Mutations in a minibinder against a Corynebacterium DapH/DapD/GlmU-related protein

Target sequence: MTIGAGTLFGPACQLITVGHPVDDHAKRAAGWEIAHPITIGDNCWFGAGAMVMPRVTIGDNCVIAAGSVVTADVPANSLVAGVPAVVKRSL

Starting binder sequence: SMRLENAFVEIDDDGNPMLVLVMKTDMGHTVNLIFYKDSEEEAREALRKVKASGLEDVHDILRLLQ

All structures were computed, and each effect came from comparing predictions rather than from measurement.

Variant 1. Carrying T25E, the binder was predicted to attach far less firmly than the starting design, which served as the first baseline. T25, in the binder's second strand, only grazed target F9, and the glutamate grazed L8 and F9. Elsewhere, binder H59 lost its hydrogen bond and packing with target I3. A charge beside two hydrophobic residues may have been costly. The mutation was dropped.

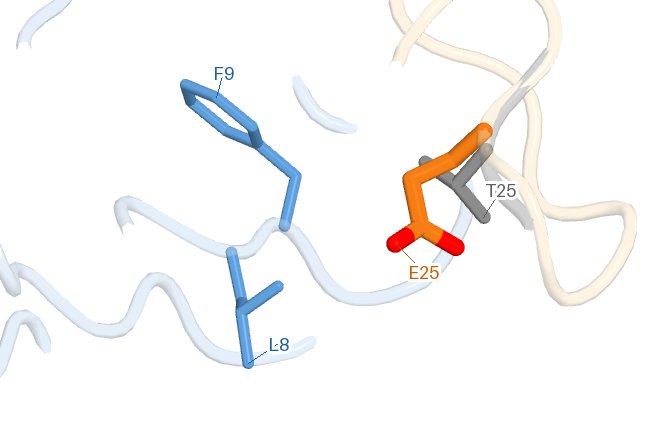
T25E beside target L8 and F9, with the old side chain gray, the new one orange and target residues blue. In every panel, a dashed line is a polar contact in that particular model; the description keeps to bonds found in a majority of the models.

Variant 2. The predicted verdict on I34A was greatly reduced binding, and it was discarded. Position 34 lay in the binder's third strand, which paired with a target strand. Alanine kept the backbone hydrogen bonds to target L15 and T17 and still touched I16, but binder H59 lost its bond to target I3. Isoleucine's greater bulk and preference for strands probably supported the pairing.

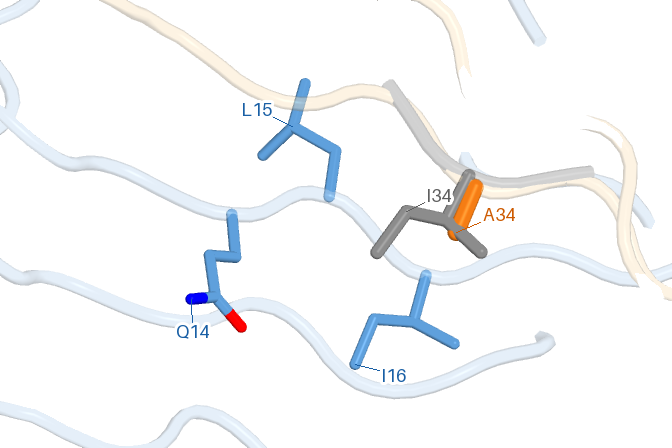
I34A beside target Q14, L15 and I16.

Variant 3. Should the binder carry K37Y, the prediction ran, its affinity would rise. In the loop after the third strand, lysine had barely reached target H20, whereas tyrosine packed on G19. Binder F35 also gained contact with G19, although binder E45 now lay near the like charge of target D23. Glycine leaves the backbone exposed, which plausibly suited a flat ring. This variant became the baseline.

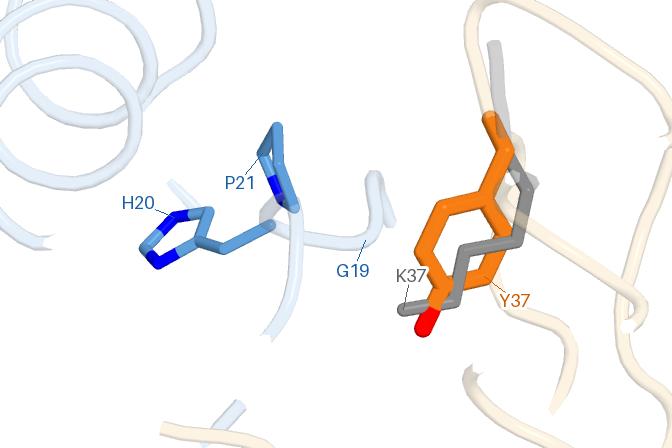
K37Y beside target G19, H20 and P21.

Variant 4. K49M, compared with the baseline, was predicted to preserve affinity. Methionine at this site in the binder's first helix kept lysine's packing on target V22 but gave up its salt bridge to D23. Binder E45 also ceased to lie close to D23, so a lost attraction and a relieved repulsion may have cancelled. The baseline stood.

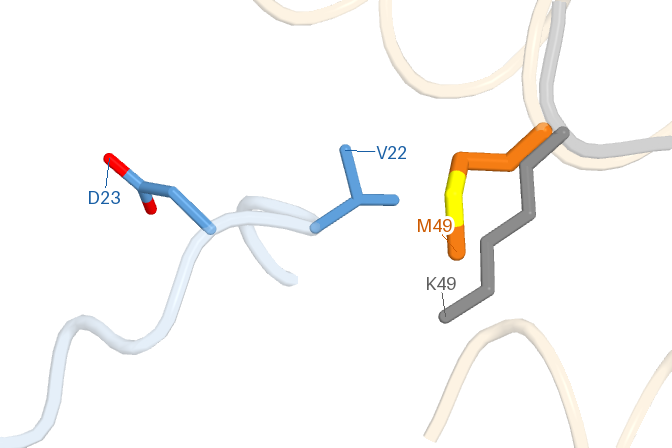
K49M beside target V22 and D23.

Variant 5. Next evaluated was H29L+A46I, which gave a far looser binder in the prediction and was rejected. Leucine at the start of the third strand still packed on target G10 and P11 but could not make histidine's hydrogen bond to the F9 backbone. In the first helix, isoleucine packed on target V22, which alanine had only brushed. The missing bond was a plausible cause, though neither mutation was tested alone.

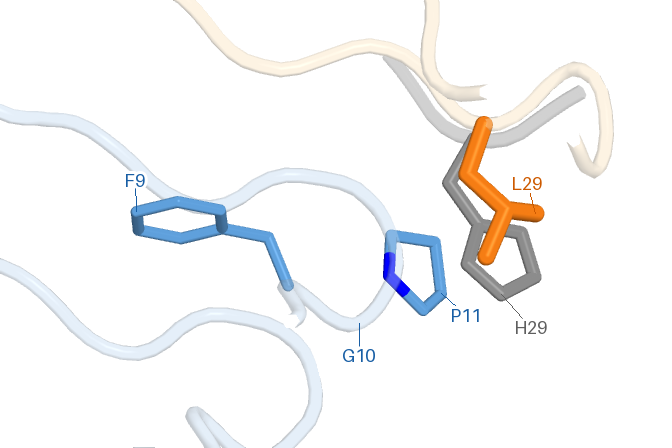
H29L beside target F9, G10 and P11.

Variant 6. With N32W, the binder was expected to attach about as firmly as the baseline. This third-strand residue kept its backbone hydrogen bonds to target C13 and L15, and the indole added packing on A12 and Q14. Binder Y37 also gained contact with target H20. The added contacts brought no evident benefit, and asparagine was retained.

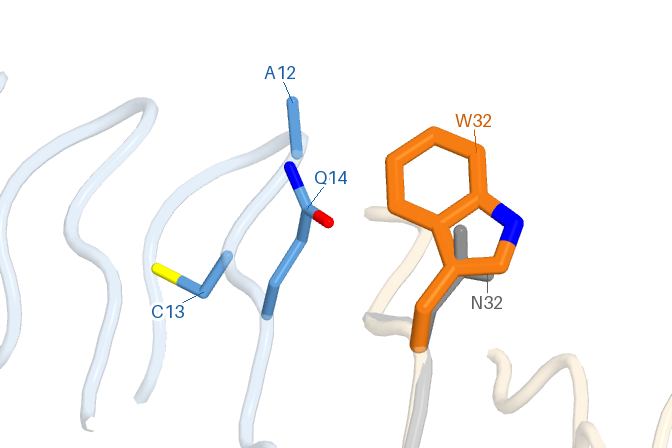
N32W beside target A12, C13 and Q14.

Variant 7. For L33F+F35M, the computed verdict was reduced binding. Both sites lay in the third strand. F33 added target I3 to leucine's contacts with M1 and L15, while binder L62 lost its own contact with I3. M35 kept only target T17, giving up M1 and G19. Crowding at 33, loss of the ring at 35, or both could have been responsible. Neither mutation was kept.

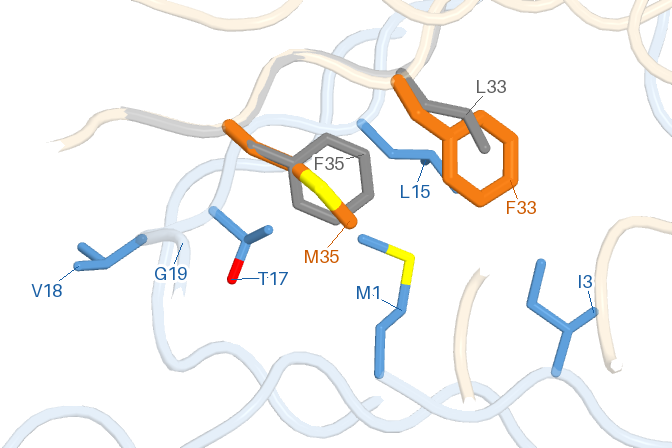
L33F+F35M beside target M1, I3, L15, T17 and G19.

Variant 8. Were the binder to carry L33Y+K49E, its predicted affinity would fall steeply, and the pair was discarded. The binder could not be placed reliably, so the new contacts were unknown. L33 had packed on target M1 and L15, and K49 had touched V22 and formed a salt bridge with D23. A hydroxyl among hydrophobic residues or an acid facing an acid might each have done harm.

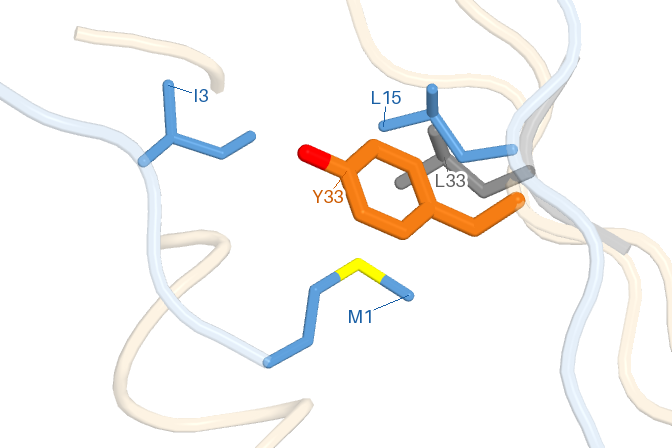
L33Y with target M1, I3 and L15.

Variant 9. F35W+H59Q was predicted to enhance affinity over the baseline. Tryptophan covered the same target residues as phenylalanine, M1, T17 and G19, with a broader ring, and binder Y37 gained packing on target H20. In the second helix, glutamine's amide preserved the hydrogen bond to the target I3 backbone, without histidine's packing. The gain could not be assigned to either mutation alone, and both entered the baseline.

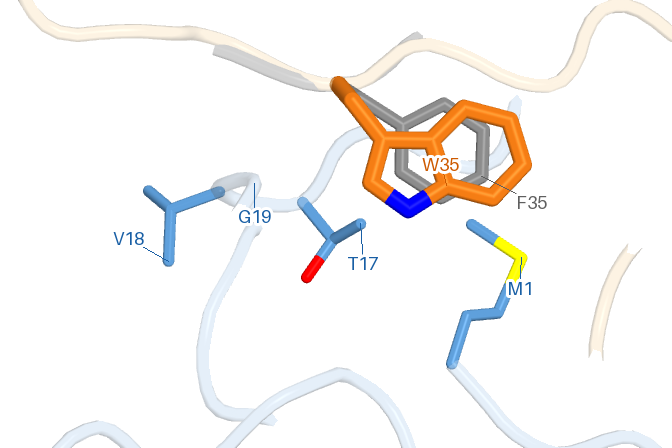
F35W beside target M1, T17, V18 and G19.

Variant 10. The pair E42R+Q59L yielded a looser binder than the baseline in the prediction and was set aside. In the first helix, arginine packed on target P21 as glutamate had. L59 could not hydrogen-bond to target I3 and scarcely touched it. Binder D38 gained a salt bridge to target K27, but binder Y37 and K49 lost their packing on H20 and V22, respectively. These losses apparently outweighed the new charge pair.

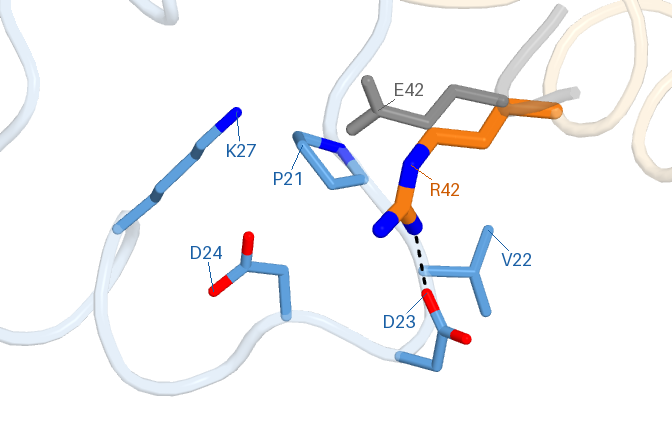
E42R beside target P21, V22, D23 and K27.

Variant 11. Carrying K49M on the updated baseline, the binder was predicted to attach with about equal firmness. Here lysine had no salt bridge to lose and simply packed on target V22, as did methionine. A long aliphatic segment seemed sufficient, with or without a charge. K49 stayed.

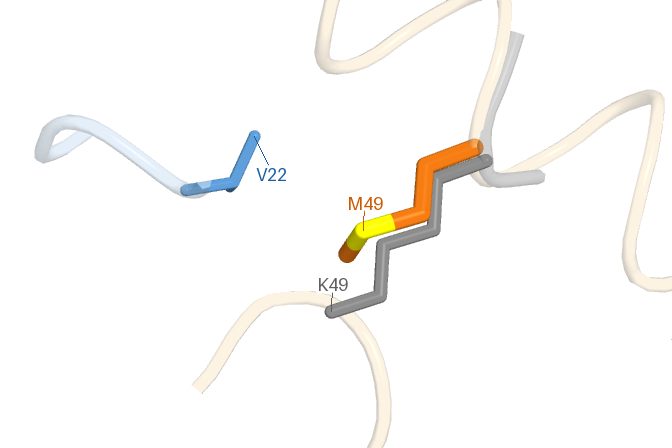
K49M beside target V22.

Variant 12. The modelled verdict on E45I was essentially unchanged binding. In the first helix, glutamate had packed on target V22 while lying near the like-charged D23. Isoleucine made no persistent target contact, removing the packing and the repulsion together. Either the two balanced or both were minor. The mutation was not adopted.

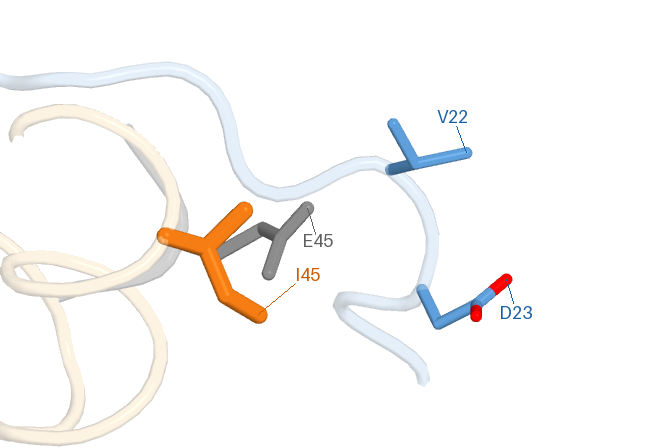
E45I beside target V22 and D23.

Variant 13. Should the binder carry E42P, its affinity was expected to hold steady. Glutamate's packing on target P21 dwindled to a marginal touch, suggesting that this contact contributed little. Proline often disrupts helices, but may have been tolerated because it lay near the start of this one. The baseline was unchanged.

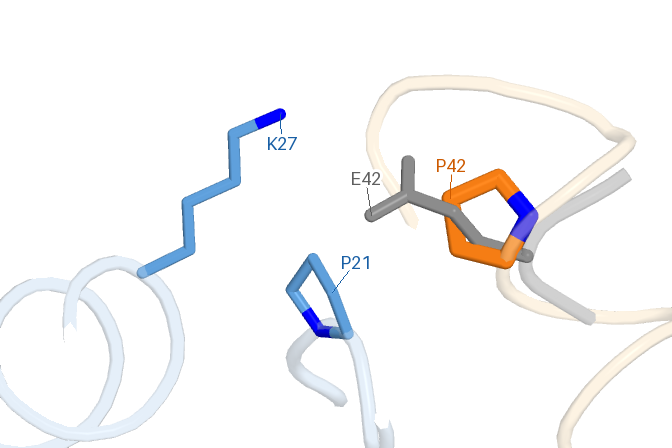
E42P beside target P21 and K27.

Variant 14. Relative to the baseline, V31L+Q59I was predicted to reduce affinity sharply. In the third strand, leucine packed on target F9 and C13 as valine had, while I59 lost the hydrogen bond to target I3. Binder M2 gained contact with I3, and binder K49 lost contact with target V22. As with Q59L, the missing bond was a suspect, but leucine might also have fitted the strand less well than valine. Both mutations were dropped.

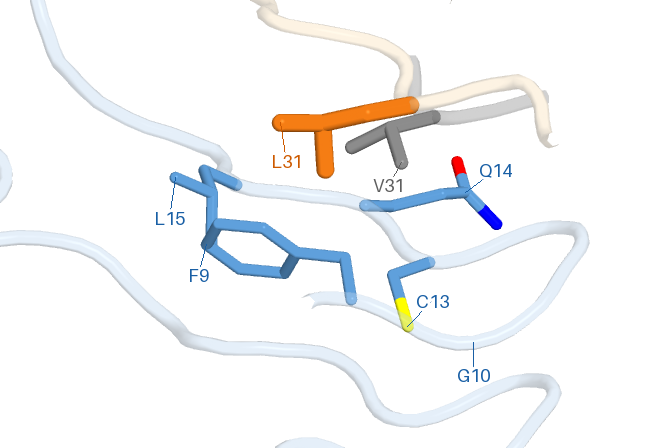
V31L beside target F9, C13 and L15.

Variant 15. When W35Y was evaluated, the resulting binder was computed to be about as tight as the baseline. Tyrosine retained the packing on target M1, T17 and G19, and binder L62 gained contact with target T2. The site thus appeared to accept more than one aromatic ring. W35 was kept.

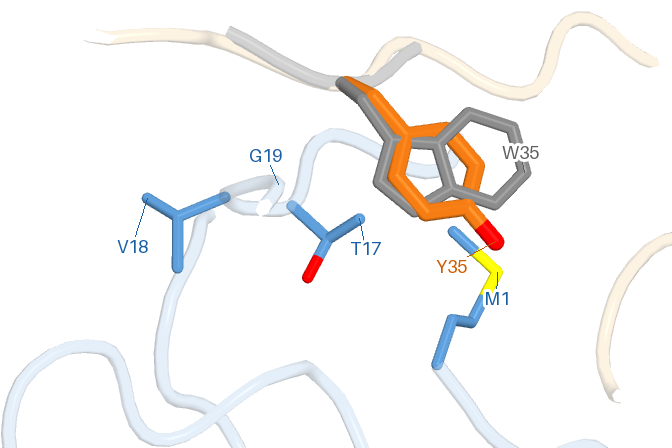
W35Y beside target M1, T17, V18 and G19.

Variant 16. Bearing E45R+K49M, the binder was predicted to attach about as firmly as before. R45 replaced the like-charge approach to target D23 with packing and a salt bridge, though it no longer touched V22. M49 maintained its position's contact with V22. Exposed salt bridges often gain little over contact with water, which may explain the outcome. The pair was not carried forward.

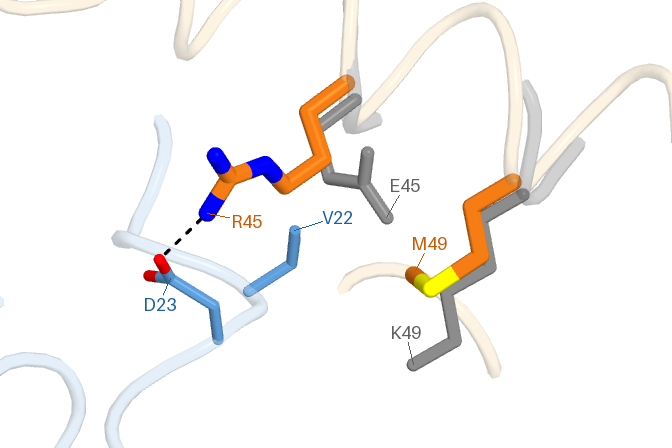
E45R+K49M beside target V22 and D23.

Variant 17. The predicted verdict on N32Y was no real change in binding. The backbone hydrogen bonds to target C13 and L15 persisted, and the ring added packing on Q14. Together with N32W, this suggested that position 32 contributed mainly through its backbone. Asparagine again remained.

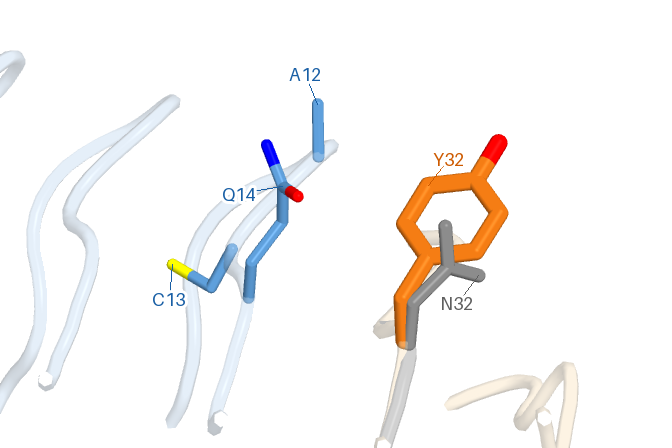
N32Y beside target A12, C13 and Q14.

Variant 18. If the binder carried L33A, its affinity was predicted to fall. Alanine still touched target M1 but no longer reached L15, probably leaving a hydrophobic space underfilled. Since the pairs containing F33 or Y33 had also fared worse, a medium-sized aliphatic side chain seemed the best fit. L33 was retained.

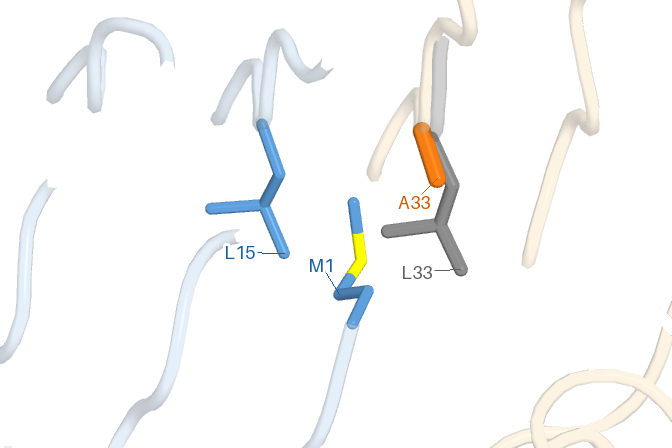
L33A beside target M1 and L15.

Variant 19. H29R+Y37R, compared with the baseline, was predicted to reduce affinity greatly and was rejected. R29 packed on target G10 and P11 but lacked the hydrogen bond to the F9 backbone. R37 lost the ring's packing on target G19 and H20 and only skimmed P21. Binder W35 also lost its packing on G19, and binder Y36 its backbone bond to that residue. Both ends of the paired strand thus lost contacts, and the two contributions could not be separated.

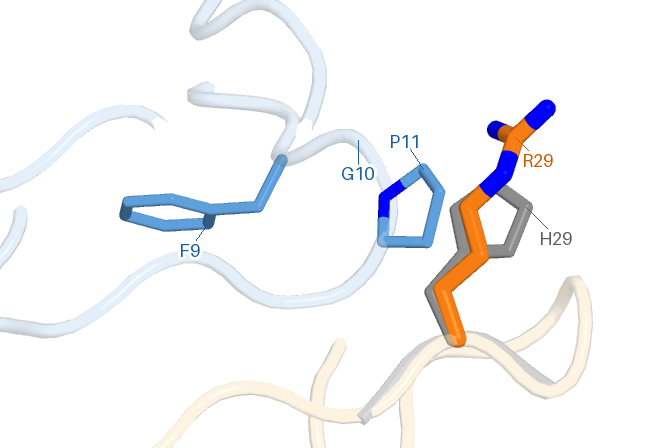
H29R beside target F9, G10 and P11.

The best design overall was variant 9, carrying F35W+K37Y+H59Q. Its interface was modelled with confidence, and it was predicted to bind far better than the starting design.

Final binder sequence: SMRLENAFVEIDDDGNPMLVLVMKTDMGHTVNLIWYYDSEEEAREALRKVKASGLEDVQDILRLLQ

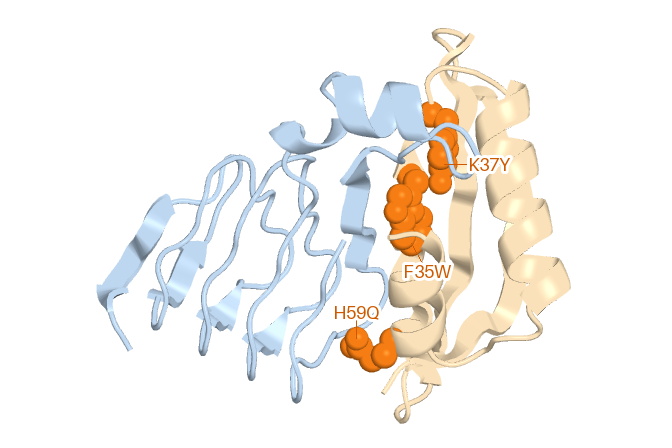
The final complex, with the target pale blue, the binder pale orange and side chains differing from the start shown as orange spheres.

For this target, the predictions favored a binder strand whose residues 30, 32, 34 and 36 paired through their backbones with target A12 to G19. Along that strand they favored hydrophobic side chains: valine at 31 against target F9 and C13, leucine at 33 against M1 and L15, and isoleucine at 34 against I16. Aromatic rings suited binder positions 35 and 37, covering target M1, T17, G19 and H20. Side chains that hydrogen-bonded to the target backbone also appeared valuable, namely H29 to F9 and Q59 or H59 to I3, although their replacements were tested only in pairs.

Larger rings at binder position 32 and the substitutions tried at 42, 45 and 49, including an added salt bridge to target D23, brought no predicted gain. The predictions argued against glutamate at 25 and alanine at 33 or 34. Less certainly, they disfavored aromatics at 33, an acid at 49, removal of the rings at 35 or 37, and loss of the hydrogen bonds from 29 or 59.